Engineer: A lysine on one of the target's helices faces both the framework and CDR3 of our nanobody. The target is a BLUF domain-containing protein from Cytophagales.

Target sequence: MLSQLVYVSLRTSSCTEEEIQKILASCKRNNHDDDITGVLLYSKTHFVQYLEGAYKKIIALYDKIKEDQRHKNVVMITSGKLDSRIFPSWQMGARNFDGNDFDFKTQLAPNEREEFRSILSGNKHDANKTVDLMRKFFK

Starting nanobody: QVQLVESGGGLVQSGDSLRLSCTASGRSIRSFLMGWYRQAPGKRRELVADIIISGSTDYADSVKGRFTISRDNTKDTVYLQMNSLKPEDTAVYYCNAFSFEEPGEYWGKGTQVTVSS

Computed backbone of the complex, before any changes:
Amino acid sequence: MLSQLVYVSLRTSSCTEEEIQKILASCKRNNHDDDITGVLLYSKTHFVQYLEGAYKKIIALYDKIKEDQRHKNVVMITSGKLDSRIFPSWQMGARNFDGNDFDFKTQLAPNEREEFRSILSGNKHDANKTVDLMRKFFK
Amino acid sequence: QVQLVESGGGLVQSGDSLRLSCTASGRSIRSFLMGWYRQAPGKRRELVADIIISGSTDYADSVKGRFTISRDNTKDTVYLQMNSLKPEDTAVYYCNAFSFEEPGEYWGKGTQVTVSS
Repeated sequence: MLSQLVYVSLRTSSCTEEEIQKILASCKRNNHDDDITGVLLYSKTHFVQYLEGAYKKIIALYDKIKEDQRHKNVVMITSGKLDSRIFPSWQMGARNFDGNDFDFKTQLAPNEREEFRSILSGNKHDANKTVDLMRKFFK
Repeated sequence: QVQLVESGGGLVQSGDSLRLSCTASGRSIRSFLMGWYRQAPGKRRELVADIIISGSTDYADSVKGRFTISRDNTKDTVYLQMNSLKPEDTAVYYCNAFSFEEPGEYWGKGTQVTVSS
């Protein structure tokens, strides 16, 4: 069954820029093996990740992700059944959402910024709306 | 566009060494996650090794201690040194380039490695 999930987490001080590259390489390896697609948004303080694929595979990956010490306070924002992939060409895409090129304040409208900040605080959100916000960084 | 061309494959005996090379053209490899994958007959393509921009590496368990991936960004080339080869290493070996900032990935056409007993 095709499914999706989104989680948010706090980036730890041990998670340097090099560690982000290692995280992304690990995601690429896992996604290749398990036919998972998705995207990662990151900042100096947060991760927000979207995963899509077979339910058992993405839940098993999420269980591993929760134990990674490069972040903490992992909260699932949404999950559920998916009719078709949103990011079928992205084995793992990534964007820095507080950097110059993809700053969320330039990518999102004012009401969307409020919704995004709510997600960063760990609040549950509608799956379609959450994915729509994340898609704005990957146009 | 990135084009990847592998070389260095061949037929060798068990216990031998081979060095594969992958040269990129079109774009510099310095911003890519580079990797070697292999596919044996009847099997899915599997990761052998990869190397991130900073030079940190990872390996499949089946090749740890025997294979070494490296990159030379000035020559836009990635290498796979394969030591103590076994018949189980027989496969087509593919070079891969991947950027997290764009969809998809780039593959070479592959080079055959055959290890006889």

Analyst: That is the target's Lys28, numbering each chain sequentially rather than by an antibody scheme. CDR2 meets the same helix, while CDR3 also follows a nearby loop and strand. Structures and outcomes here are all computed, not measured. Each change is made in the nanobody and compared with the reference, the best design so far.

Engineer: Pro103 rests against the target's Ser89 and Trp90, while Glu105 forms a salt bridge with Lys28 and a hydrogen bond with Gln91. Pro103Val/Glu105Ser would impair predicted recognition. True?

Analyst: True, and severely. Val103 keeps proline's contacts and Ser105 still bonds to Gln91, but the link to Lys28 is gone. Serine may be too short, or the loop may miss proline's rigidity; this pair cannot separate the two.

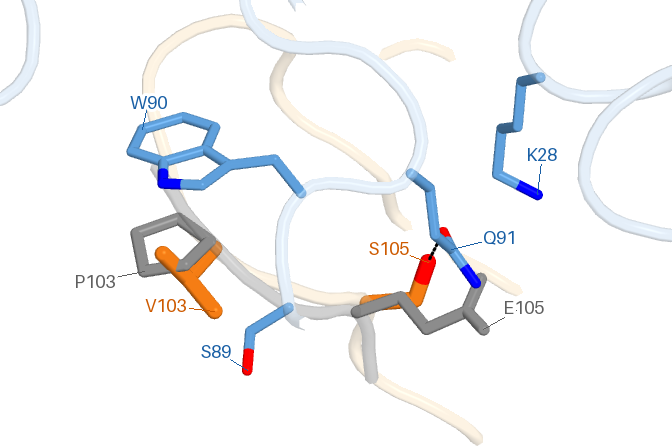
Pro103Val/Glu105Ser beside the target's Lys28, Ser89, Trp90 and Gln91, with old side chains gray, new ones orange and target residues blue. These views use one predicted model apiece and draw its polar contacts as dashes; a bond that most other predictions lack is treated as absent in the text.

Engineer: In CDR1, Leu33 touches the target's Ala25 and Lys28; in CDR2, Ser54 hydrogen-bonds to its Glu18. Should I expect Leu33Trp/Ser54Lys to boost binding?

Analyst: No, expect a steep decline. Trp33 contacts Gln21 and Ala25 but not Lys28, and Lys54 only grazes Glu18 and Gln21. The lost hydrogen bond or tryptophan's bulk could be responsible.

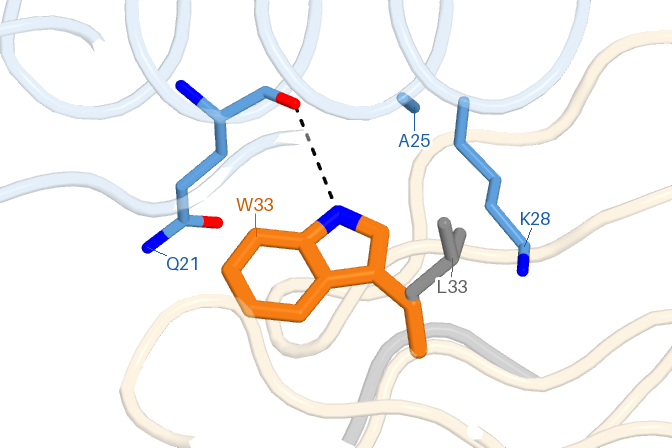
Leu33Trp with the target's Gln21, Ala25 and Lys28.

Engineer: Ile52 just brushes the target's helix, and Glu101 bonds through its backbone to the target's Arg95. Would Ile52Thr/Glu101Arg be expected to raise or lower binding?

Analyst: Raise it, most likely, so this becomes the reference. Thr52 settles against Gln21. Our Arg101 keeps the backbone bond and adds a salt bridge to the target's Asp101. Replacing an acid with a base near that aspartate plausibly helps, though threonine may contribute too.

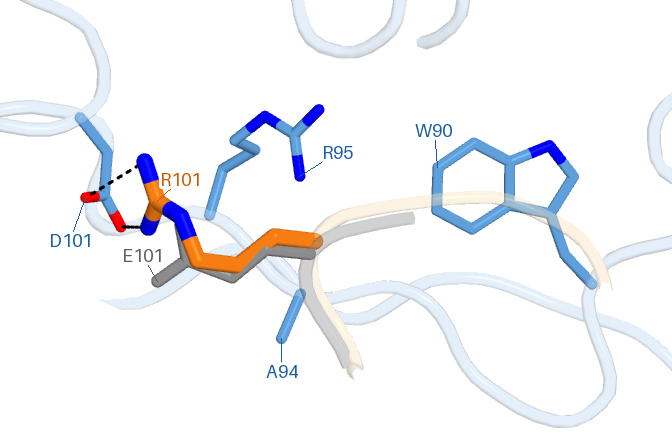
Glu101Arg with the target's Trp90, Ala94, Arg95 and Asp101.

Engineer: Phe98 in CDR3 lies against the target's Lys28 and Gln91. Rank Phe98Trp against the reference: which is predicted to bind more strongly?

Analyst: Neither; they look equivalent, and the reference stays. The larger ring also reaches Leu24 and Met92 and hydrogen-bonds to Gln91, while our Phe100 loses touch with Met92. There seems to be room for tryptophan, but added contact need not mean added affinity.

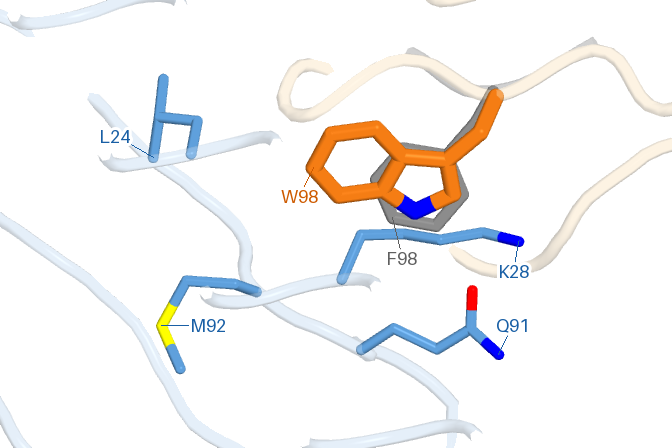
Phe98Trp with the target's Leu24, Lys28, Gln91 and Met92.

Engineer: Phe100 sits on the target's Leu24 and Met92, and its backbone pairs with that of Ala94. Does Phe100Leu undermine what the reference does well?

Analyst: Yes, badly, in the prediction. No reliable binding arrangement emerges, so new contacts are unknown. Perhaps a shorter, branched side chain fills this space between helix and strand poorly, despite being hydrophobic.

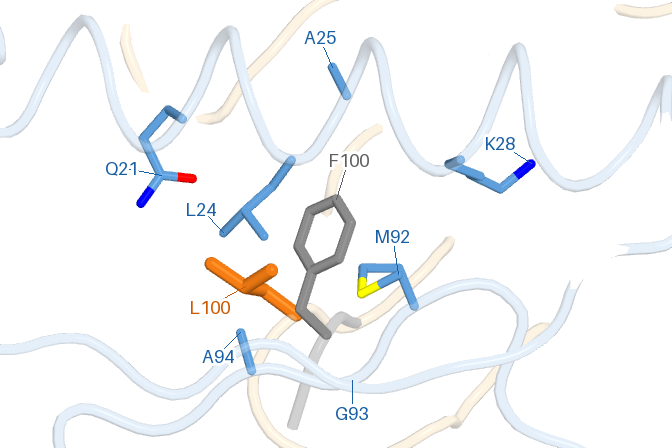
Phe100Leu laid onto the earlier design's pose, near the target's Leu24, Met92, Gly93 and Ala94.

Engineer: Asp50 in CDR2 forms a salt bridge with the target's Arg29, and Pro103 still meets Ser89 and Trp90. Asp50Thr/Pro103Gln would impair predicted recognition. True?

Analyst: True, by a wide margin, and the placement becomes uncertain. Threonine cannot supply the negative charge, and glutamine lacks proline's constraint on the loop. Either loss might suffice.

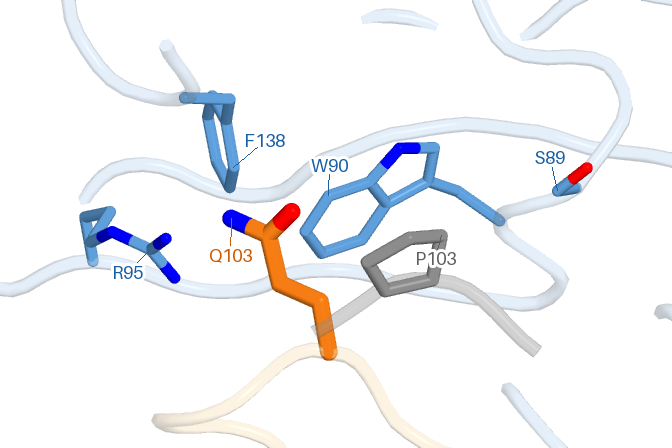
Pro103Gln laid onto the earlier design's pose, near the target's Ser89, Trp90, Arg95 and Phe138.

Engineer: Our Leu33 covers the target's Ala25 and Lys28. Should I expect Leu33Gln to boost binding?

Analyst: No, expect a large drop. Gln33 retains only the Ala25 contact. Alanine's methyl group offers an amide no hydrogen-bonding partner, so this spot probably prefers a nonpolar side chain.

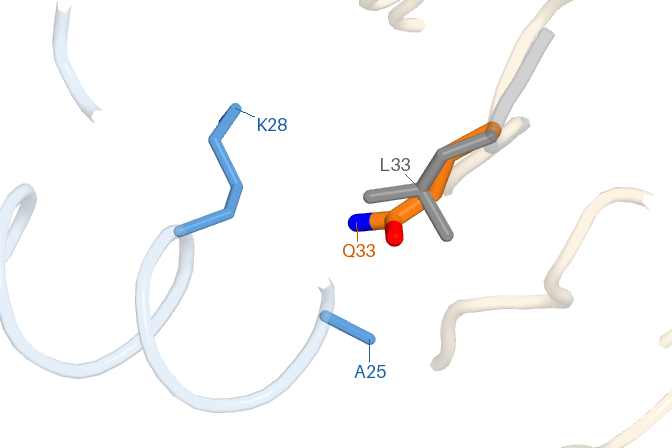
Leu33Gln with the target's Ala25 and Lys28.

Engineer: Take Asp50 alone, paired with the target's Arg29. Would Asp50Lys be expected to raise or lower binding?

Analyst: Lower it sharply, most likely, with no dependable model of the complex. Lysine removes the salt bridge and would put a positive charge beside arginine. Together with the threonine design, this suggests the acid matters.

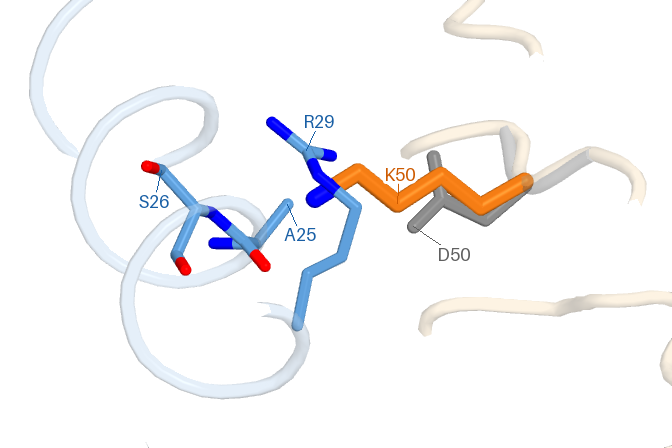
Asp50Lys laid onto the earlier design's pose, near the target's Ala25, Ser26 and Arg29.

Engineer: Thr52 leans on the target's Gln21. Rank Thr52Gln against the reference: which has the higher predicted affinity?

Analyst: The reference, by far. Gln52 shifts to Lys22 and Ala25, while our Ile53 loses its contact with Gln21 and our Ser56 its contact with Lys22. A longer polar side chain may disturb how CDR2 sits on the helix.

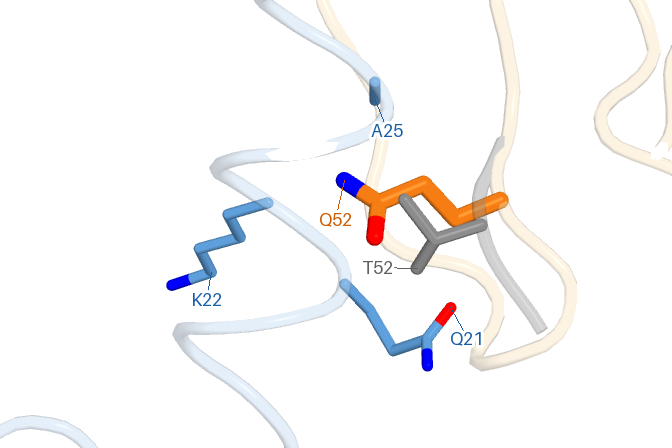
Thr52Gln with the target's Gln21, Lys22 and Ala25.

Engineer: Our Arg101 has its salt bridge to the target's Asp101 and its backbone bond to Arg95. Does Arg101Trp undermine the reference?

Analyst: Yes, predicted binding falls a long way. Tryptophan keeps the backbone bond and lies against both residues, but cannot form the salt bridge. Charge pairing appears more valuable here than covering surface.

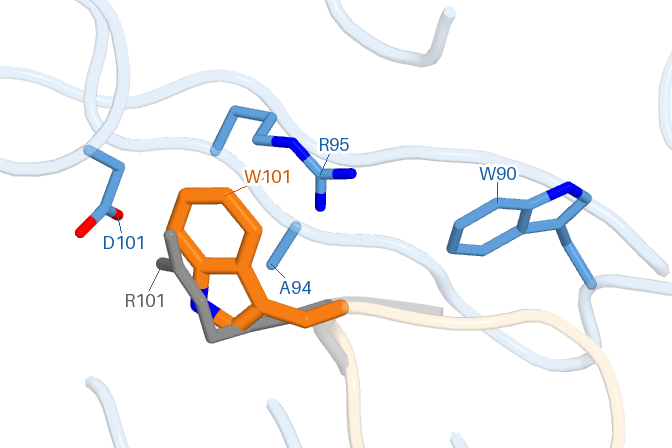
Arg101Trp with the target's Trp90, Ala94, Arg95 and Asp101.

Engineer: On the target, Thr52 touches Gln21; Phe98 touches Lys28 and Gln91; Phe100 meets Leu24, Met92 and Ala94; and Glu105 engages Lys28 and Gln91. Thr52Ile/Phe98Trp/Phe100Met/Glu105Gln would impair predicted recognition. True?

Analyst: Not true; recognition would improve, and this is the new reference. The restored Ile52 spans Glu18, Gln21 and Lys22, and Trp98 adds Leu24. Met100 keeps Leu24 and the Ala94 backbone pairing, perhaps because its unbranched chain adapts where leucine cannot. Gln105 trades the salt bridge for hydrogen bonds to Lys28 and Asp34, retaining Gln91, so a charge seems unnecessary there. No single change can take the credit, and Phe98Trp alone was neutral.

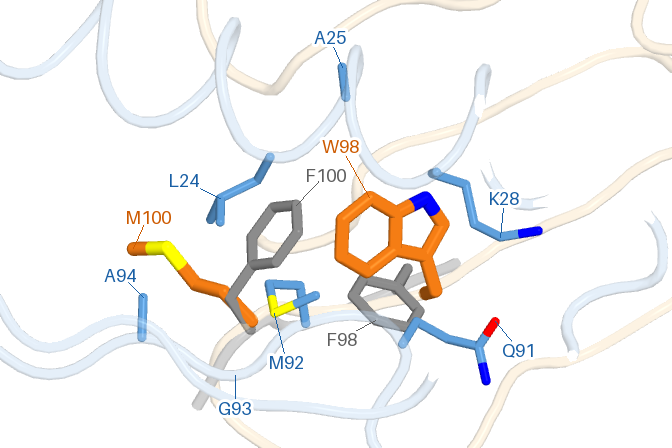
Phe100Met and Phe98Trp with the target's Leu24, Lys28, Gln91, Met92 and Ala94.

Engineer: Our Leu33 now makes only faint contact with the target's Gln21 and Ala25. Should I expect Leu33Phe to boost binding?

Analyst: Yes, a boost is likely, and the change is carried forward. Phe33 lies across Gln21, Leu24 and Ala25, and our framework Arg45 gains a salt bridge to the target's Asp34. The ring probably fills space that leucine leaves open. The earlier tryptophan came with Ser54Lys and different neighbors, so it does not rule out aromatics.

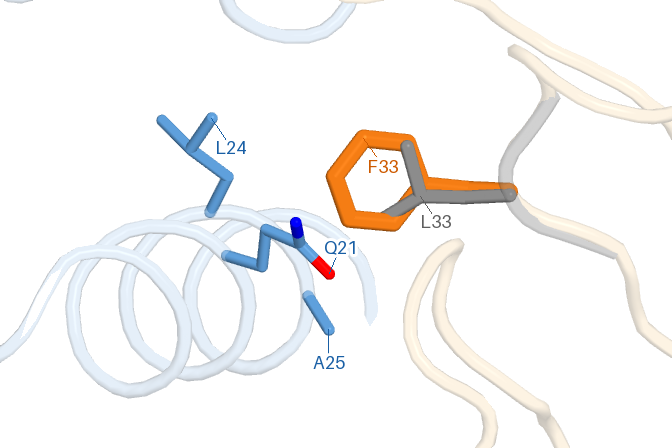
Leu33Phe with the target's Gln21, Leu24 and Ala25.

Engineer: Asp58 pairs with the target's Arg29, and Met100 contacts Leu24, Gly93 and Ala94. Our Arg101 pairs with its Asp101, close to the like-charged Arg95, and Pro103 meets Ser89 and Trp90. Would Asp58Glu/Met100Val/Arg101Phe/Pro103Trp be expected to raise or lower binding?

Analyst: Lower it greatly, most likely, leaving no trustworthy pose. Short, branched valine and an aromatic in place of arginine echo earlier losses, but the longer acid or the missing proline could matter as well.

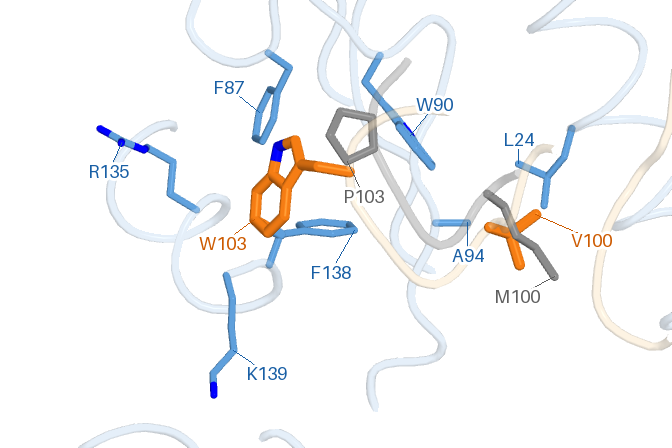
Met100Val and Pro103Trp near the target's Leu24, Trp90, Ala94 and Phe138.

Engineer: Ile52 rests on the target's Gln21 and Lys22, and Gly104 bonds through its backbone to Ser89. Rank Ile52Pro/Gly104Glu against the reference: which should bind more strongly?

Analyst: The reference is predicted to be much stronger, and the variant cannot be placed with confidence. Both changes restrict the backbone: proline could distort CDR2, and glutamate may not adopt the shape that lets glycine approach Ser89.

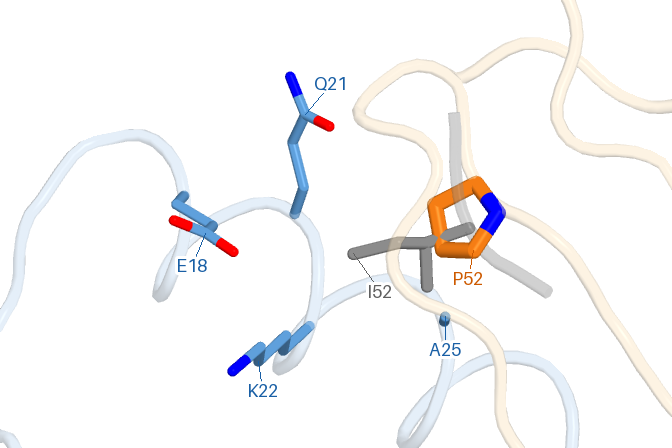
Ile52Pro with the target's Glu18, Gln21, Lys22 and Ala25.

Engineer: Besides Ile52 on the target's Gln21 and Lys22, Ser54 bonds to Glu18 and Gln21, Trp98 covers Leu24, Lys28, Gln91 and Met92, and Glu102 skims Trp90. Does Ile52Val/Ser54Asn/Trp98Asp/Glu102Arg undermine the reference?

Analyst: Yes, the predicted loss is large, and no convincing complex forms. Exchanging a broad ring for a small acid is a natural suspect, although the other changes cannot be cleared.

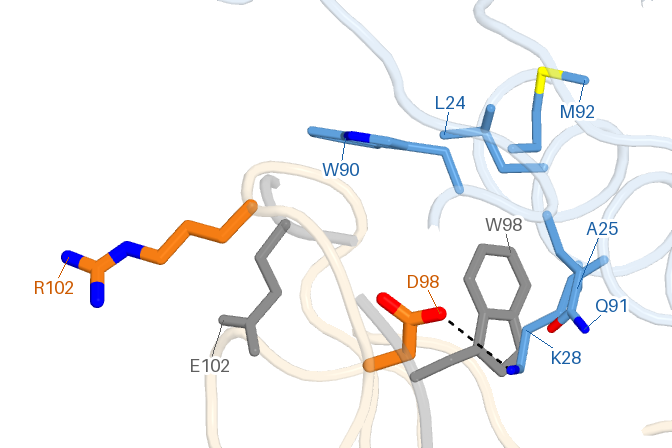
Trp98Asp and Glu102Arg near the target's Leu24, Lys28, Trp90, Gln91 and Met92.

Engineer: Consider Trp98 by itself, over the target's Leu24, Lys28, Gln91 and Met92. Trp98Glu would impair predicted recognition. True?

Analyst: True, heavily, and again the pose is unresolved. An acid might seem a good partner for Lys28, but this position probably needs a ring against the lysine's hydrocarbon stem and the nearby leucine and methionine.

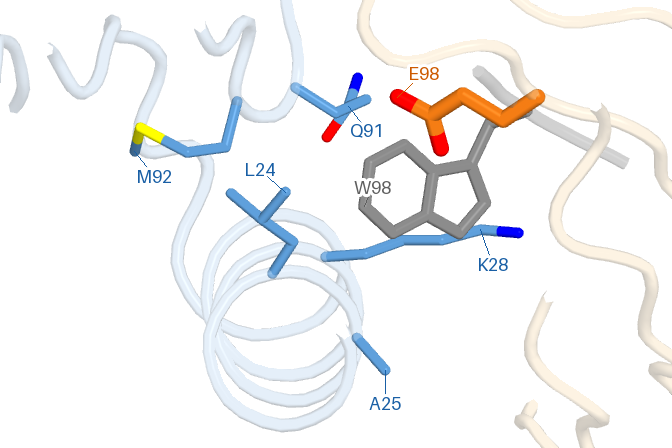
Trp98Glu with the target's Leu24, Ala25, Lys28, Gln91 and Met92.

Engineer: Which design comes out best overall?

Analyst: The one carrying Leu33Phe/Phe98Trp/Phe100Met/Glu101Arg/Glu105Gln, with position 52 back at isoleucine. Its interface is confidently modelled, and its predicted binding is far better than the starting design's.

Final sequence: QVQLVESGGGLVQSGDSLRLSCTASGRSIRSFFMGWYRQAPGKRRELVADIIISGSTDYADSVKGRFTISRDNTKDTVYLQMNSLKPEDTAVYYCNAWSMREPGQYWGKGTQVTVSS

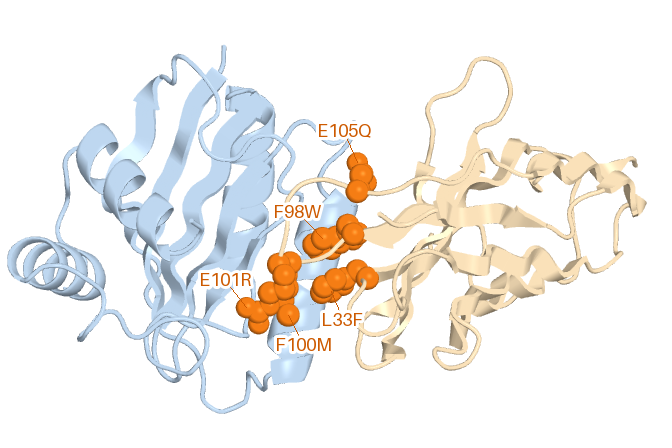
The whole final complex, with the target pale blue, the binder pale orange and side chains that differ from the start as orange spheres.

Engineer: What does this target want from a binder?

Analyst: The predictions favor a hydrophobic center around the target's Leu24, Ala25 and Lys28: phenylalanine at binder position 33, an aromatic at 98, and methionine or phenylalanine at 100. Around it they favor matched charges, with our Asp50 and Asp58 facing the target's Arg29, and our Arg101 facing its Asp101. Position 52 accepts isoleucine or threonine, and 105 accepts glutamine or glutamate, both long enough to reach the target's Lys28.

They argue against glutamine at 33 or 52, an acid at 98, leucine at 100, lysine at 50 and tryptophan at 101. Our Ser54, Asp58, Pro103 and Gly104 also look worth keeping, though that evidence is weaker, since each was only replaced alongside other changes.